User: The target is the ribonuclease P protein component from Flavobacteriales.

Target sequence: MHSLHKGERLKSAALMDLAFQKGVKIKAFPVLVRATAAPLTQDVPFQAAFTVGKKRFRRAVDRNRIKRLLREAWRVEKTTLAKNWEPGAPQWAVVFIFVGQEVPSFDDCRRWMRHAASKLAQHTGAAEGMA

Starting binder: SLLLNLLLDEEDSELFDEFWDFVSEMFAYIFRGRGSDDDFDDDDDDDDGGLEDELEDVIDDALDILKNSEDREEFRRNMRDYFKRFFEENFGSD

Predicted starting complex, target first:
Amino acid sequence: MHSLHKGERLKSAALMDLAFQKGVKIKAFPVLVRATAAPLTQDVPFQAAFTVGKKRFRRAVDRNRIKRLLREAWRVEKTTLAKNWEPGAPQWAVVFIFVGQEVPSFDDCRRWMRHAASKLAQHTGAAEGMA
Amino acid sequence: SLLLNLLLDEEDSELFDEFWDFVSEMFAYIFRGRGSDDDFDDDDDDDDGGLEDELEDVIDDALDILKNSEDREEFRRNMRDYFKRFFEENFGSD
Repeated sequence: MHSLHKGERLKSAALMDLAFQKGVKIKAFPVLVRATAAPLTQDVPFQAAFTVGKKRFRRAVDRNRIKRLLREAWRVEKTTLAKNWEPGAPQWAVVFIFVGQEVPSFDDCRRWMRHAASKLAQHTGAAEGMA
Repeated sequence: SLLLNLLLDEEDSELFDEFWDFVSEMFAYIFRGRGSDDDFDDDDDDDDGGLEDELEDVIDDALDILKNSEDREEFRRNMRDYFKRFFEENFGSD
């Protein structure tokens, strides 16, 4: 099972607010991202939150399914970003916002998260390590 | 519409920045009015109407304003009107 570990989920409202106030802005439509470097409560490179609007998805089962798909896709696609991370290196609080109109497939979510991860790498320095 | 411009522009733009400024200001106001780090809980598919719900509503409203605005000046006016209504509904004339 490749579920995103609970220590890798962003639960701090203060860190979420910090990401909105000072974080980088990434577009990987239909996923929007805010992310900021900040100390986290766990020894992990990323903590991520996933949001889905009630107006577009009135059924809780659909919103929960979208959030699960996004969490699983992020877990898979962040691996390259986290590859060389060690305790003491910069950590990131990440907020994913789904603005699509329908419940996506997992393959779509993986593609979007790969795109988001690639753009985020430009800010975390992971792309620099690969060059 | 401005929503299509937001979606199609891959480079960082004034519109994308203005959209996020609006969302960020609204969320900061909602969050700091509550004052707790432990109010946000999204671990296990809960749909409980807390801070996450308010964030999601703000984002939906911002997207609706973009969809219904023809240019950036109209977007800014609609954002200002939204702030006014939000403050009146949540704080009233005490």

All structures and binding effects here are computed rather than measured.

The binder's loop residue Asp43 only grazes the target's Arg9 and Arg71. Is D43E likely to harm binding?

Reply: No, it is likely neutral. Glu43 keeps the charge but finds no lasting partner, so little seems to be at stake. The starting design remains the reference.

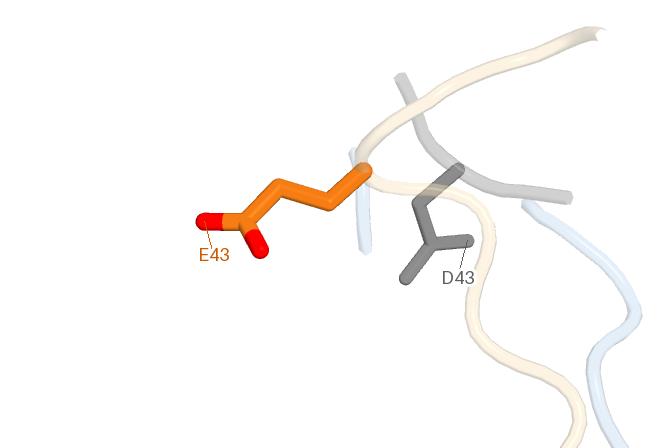
D43E, with the old binder overlaid on the new pose, in the close-up colours of gray for the old side chain, orange for the new and blue for target residues (none near enough here). Throughout, dashed lines are the polar contacts of just the one model drawn; only those that persist from model to model count as bonds in the text.

User: Phe27, in the binder's second helix, rests against the target's Met16, Asp17 and Phe20. Does F27E leave binding unchanged?

Reply: No, predicted binding goes up. Glu27 still lies against Asp17 and Phe20 and adds a hydrogen bond to the target's Gln21, while the binder's Leu51 picks up Met16. These gains may outweigh the like charge of Asp17 nearby. This variant becomes the reference.

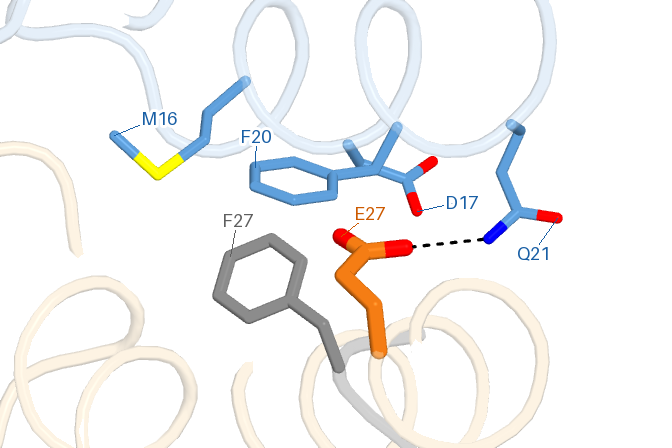
F27E with the target's Met16, Asp17, Phe20 and Gln21.

User: Phe16, in the same helix, sits against the target's Lys25, Ile26, Lys27 and Leu32. What is the expected outcome of F16W?

Reply: Likely comparable to the reference, so Phe16 stays. Tryptophan touches the same four residues, suggesting that either aromatic ring can cover this patch.

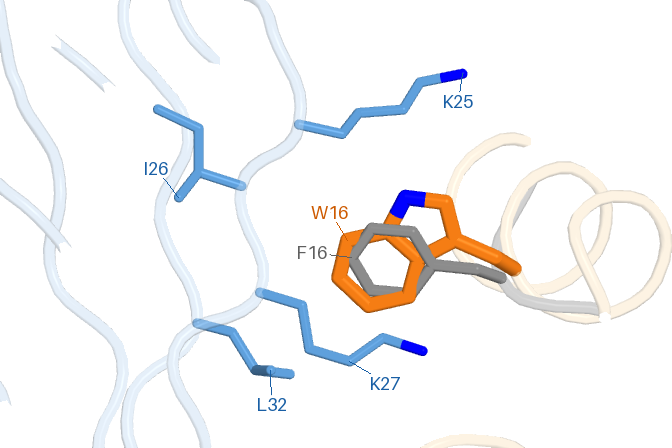
F16W with the target's Lys25, Ile26, Lys27 and Leu32.

User: Leu4, in the binder's first helix, has no stable contact with the target. Could L4Y weaken the interaction?

Reply: Unlikely; it should strengthen it. Tyr4 only brushes the target's Phe29, but the binder's Asp12 gains a salt bridge and a backbone hydrogen bond to the target's Lys27. The benefit may therefore be indirect, through how this end of the binder settles. The reference now carries F27E and L4Y.

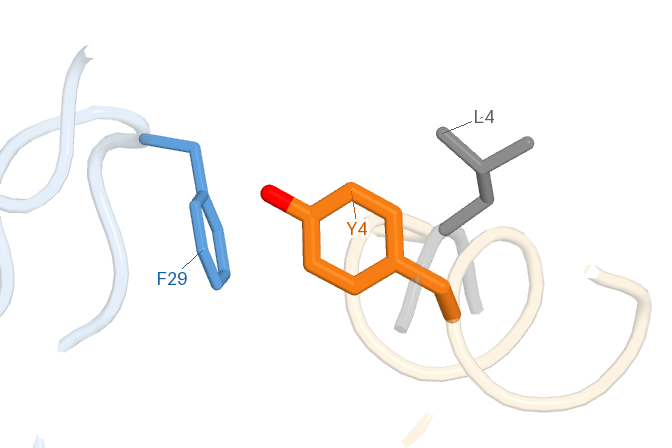
L4Y with the target's Phe29.

User: Ser1, at the binder's tip, makes no lasting target contact. Is binding preserved in the S1Q variant?

Reply: No, it is predicted to fall, so Ser1 stays. Gln1 has no partner either. The salt bridge from the binder's Asp12 to the target's Lys27 disappears, but local contacts don't explain why.

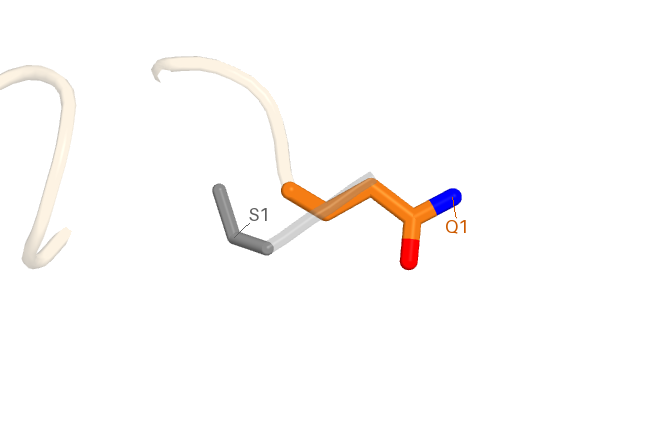
S1Q, with no target residue close enough to draw.

User: The binder's loop residue Asp42 lightly touches the target's Lys6 and Lys11. Is D42E likely to be harmful?

Reply: No, it is probably neutral and is not carried forward. Glu42 holds no steady contact, and the old ones were presumably too faint to matter.

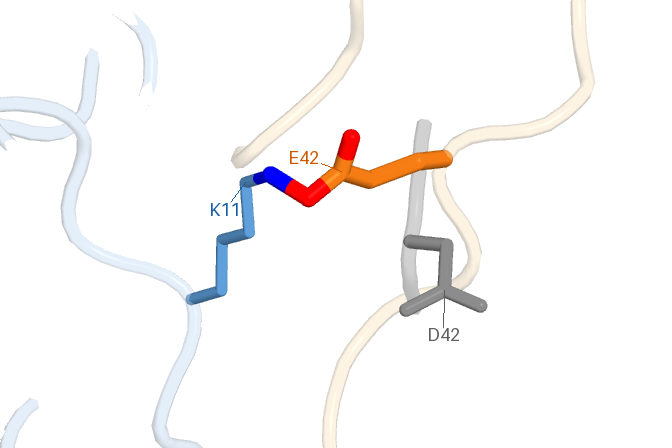
D42E, with the old binder overlaid on the new pose, beside the target's Lys11.

User: Phe31, in the binder's second helix, lies against the target's Ala13, Ala14 and Asp17. Does F31M leave binding unchanged?

Reply: Yes, it is essentially unchanged in the predictions, and Phe31 stays. Methionine loses Ala14 but keeps the other two, so a flexible hydrophobic chain seems adequate here.

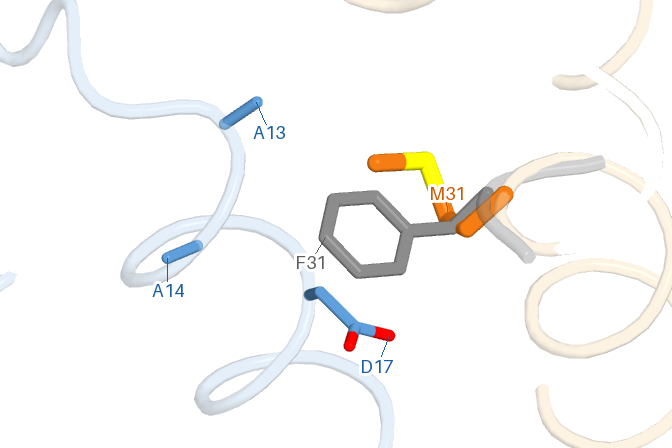
F31M with the target's Ala13, Ala14 and Asp17.

User: Asp60, in the binder's third helix, forms a salt bridge with the target's Arg56. How is D60R expected to compare?

Reply: Likely on a par with the reference, which stands. Arg60 puts a positive charge beside Arg56, but also touches Val99 and hydrogen-bonds to the target's backbone at Phe98, Val99 and Gly100. Those bonds may offset the lost salt bridge.

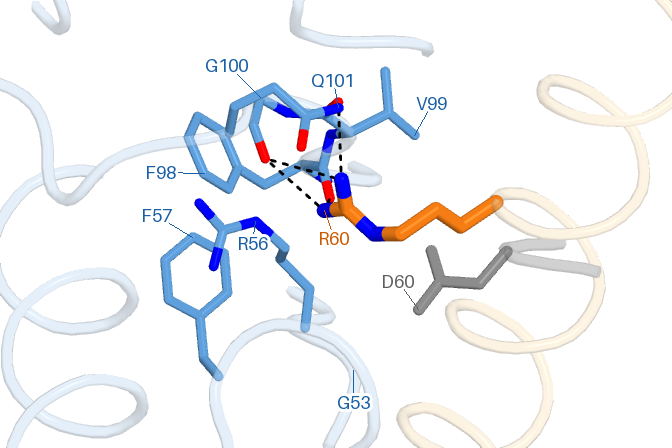
D60R with the target's Gly53, Arg56, Phe57, Phe98, Val99, Gly100 and Gln101.

User: The binder's Glu27 touches the target's Asp17 and Phe20 and hydrogen-bonds to Gln21. Could E27G weaken the interaction?

Reply: Yes, it likely does, so Glu27 stays. Glycine makes only glancing contact with Gln21. Losing the side chain's packing and hydrogen bond probably explains this, and glycine may also loosen the helix.

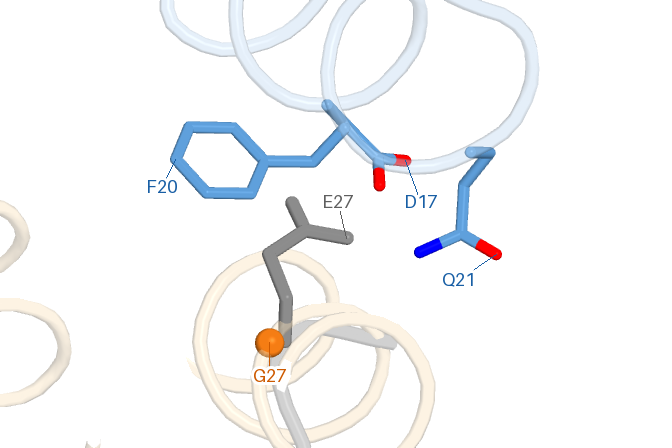
E27G with the target's Asp17, Phe20 and Gln21.

User: Ser24, in the binder's second helix, hydrogen-bonds to the target's Arg34, Gln21 and the backbone of Phe20. Is binding preserved with S24F?

Reply: No, predicted binding drops sharply, and Ser24 is kept. The ring leans on Phe20 and Gln21, but all three hydrogen bonds vanish, as does the one from the binder's Glu27 to Gln21. The site appears to need a small polar side chain.

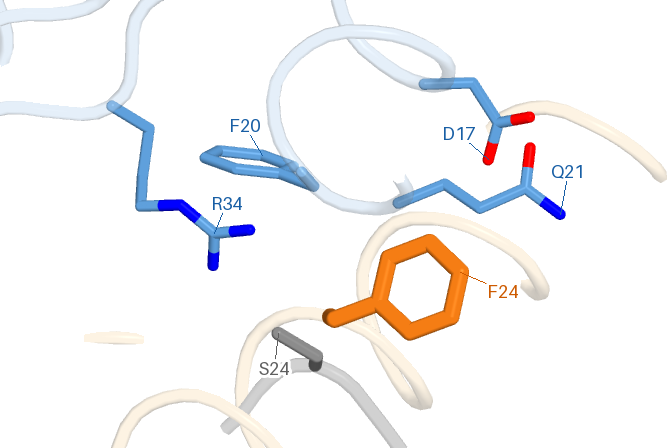
S24F with the target's Asp17, Phe20, Gln21 and Arg34.

User: The binder's loop residue Asp9 makes a backbone hydrogen bond with the target's Lys27. Is D9L likely to hurt binding?

Reply: Yes, it is likely harmful, so Asp9 stays. Leu9 keeps that bond, but the binder's Asp12 loses both its links to Lys27. Aspartate may help shape this loop or favor its approach to the lysine.

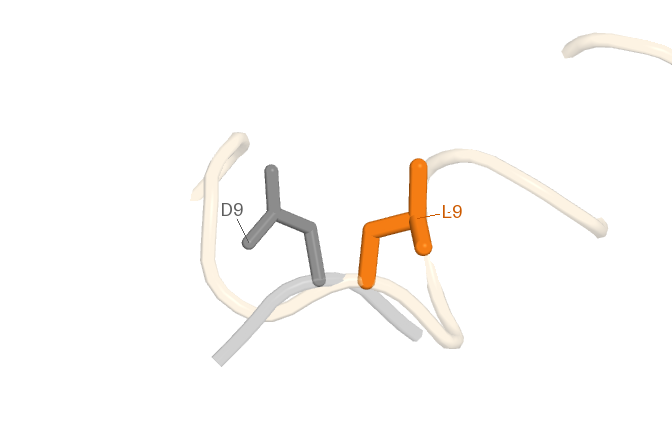
D9L, with no target residue close enough to draw.

User: Arg32, in the binder's second helix, has no steady target partner. Does R32S leave binding unchanged?

Reply: Yes, predicted binding is about the same, and the reference stands. Serine has no partner either, consistent with a position that contributes little.

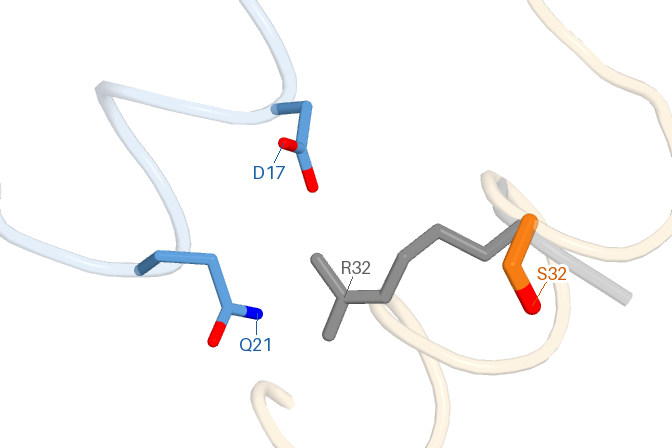
R32S with the target's Asp17 and Gln21.

User: Asp37, in the binder's acidic loop, also lacks a lasting contact. What is expected of D37E?

Reply: Binding is likely comparable, so Asp37 stays. Glu37 keeps the charge and engages nothing, so the extra length seems immaterial.

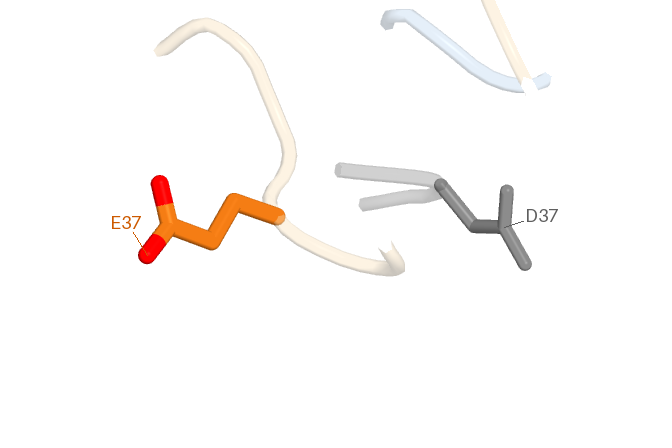
D37E, with the old binder overlaid on the new pose and no target residue close enough to draw.

User: The binder's Phe16 covers the target's Lys25, Ile26, Lys27 and Leu32. Could F16A weaken the interaction?

Reply: Yes, it likely weakens it greatly, and Phe16 is retained. Alanine scarcely reaches Lys27 and leaves the rest of the patch. Since tryptophan is tolerated, a large nonpolar surface appears to be what matters.

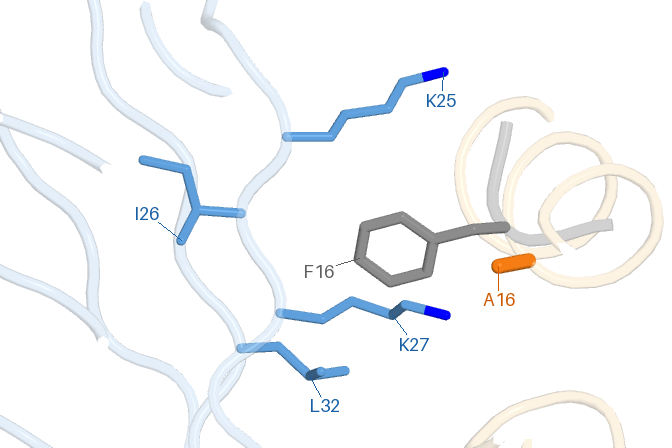
F16A with the target's Lys25, Ile26, Lys27 and Leu32.

User: Trp20, in the binder's second helix, contacts the target's Phe20, Lys25, Leu32, Arg34 and Ile97. Is binding preserved with W20H?

Reply: No, it is predicted to be much weaker, so Trp20 stays. Histidine keeps Lys25, Leu32 and Arg34 but misses Phe20 and Ile97. Its smaller, more polar ring probably cannot fill this hydrophobic site.

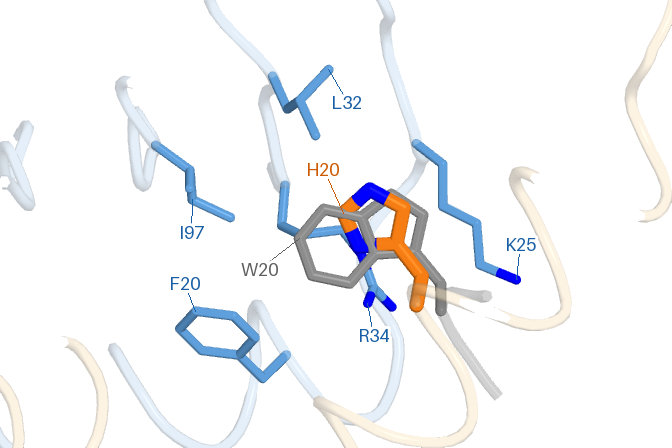
W20H with the target's Phe20, Lys25, Leu32, Arg34 and Ile97.

User: The binder's Glu27 lies along the target's Asp17 and Phe20 and bonds to Gln21. Is E27N likely to be harmful?

Reply: Yes, likely very harmful, and Glu27 stays. Asparagine touches only Phe20 and is perhaps too short to reach Gln21. Of the four residues tried here, only glutamate makes that hydrogen bond, though the contacts don't explain why asparagine costs more than glycine.

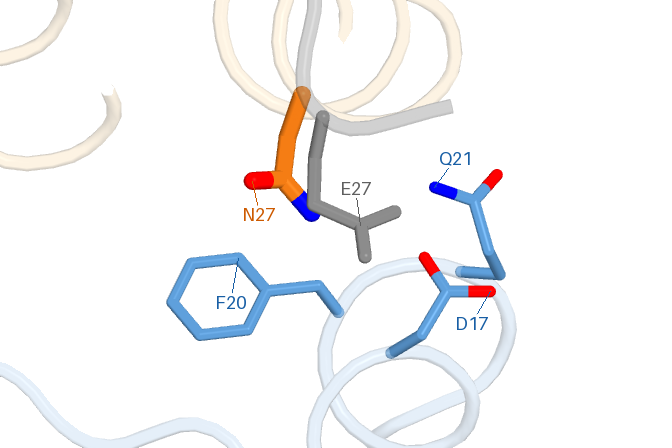
E27N with the target's Asp17, Phe20 and Gln21.

User: Which design is best overall?

Reply: The one carrying L4Y and F27E, which is predicted to bind far better than the start, with a confidently modelled interface.

Final binder: SLLYNLLLDEEDSELFDEFWDFVSEMEAYIFRGRGSDDDFDDDDDDDDGGLEDELEDVIDDALDILKNSEDREEFRRNMRDYFKRFFEENFGSD

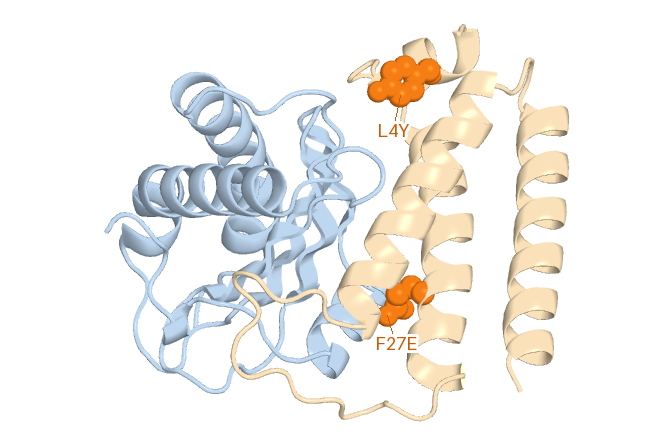
The final complex, with the target pale blue, the binder pale orange and the side chains that differ from the start as orange spheres.

User: What does this target want from a binder?

Reply: The predictions favor an interface built on the binder's second helix. It needs a large aromatic at 16 for the target's Lys25 to Lys27 and Leu32, and tryptophan at 20 to reach Phe20 and Ile97. Serine at 24 and glutamate at 27 supply hydrogen bonds around the target's Gln21 and Arg34, while 31 takes phenylalanine or methionine.

Near the binder's N-terminus, the predictions favor Ser1, Tyr4 and Asp9, perhaps because they help Asp12 meet the target's Lys27. Acidic residues in the long loop and third helix pair with the target's lysines and arginines, although position 60 also accepts arginine, and conservative swaps at 37, 42 and 43 change little.

Avoid shrinking 16, 20 or 27, putting a bulky ring at 24, or making 9 hydrophobic.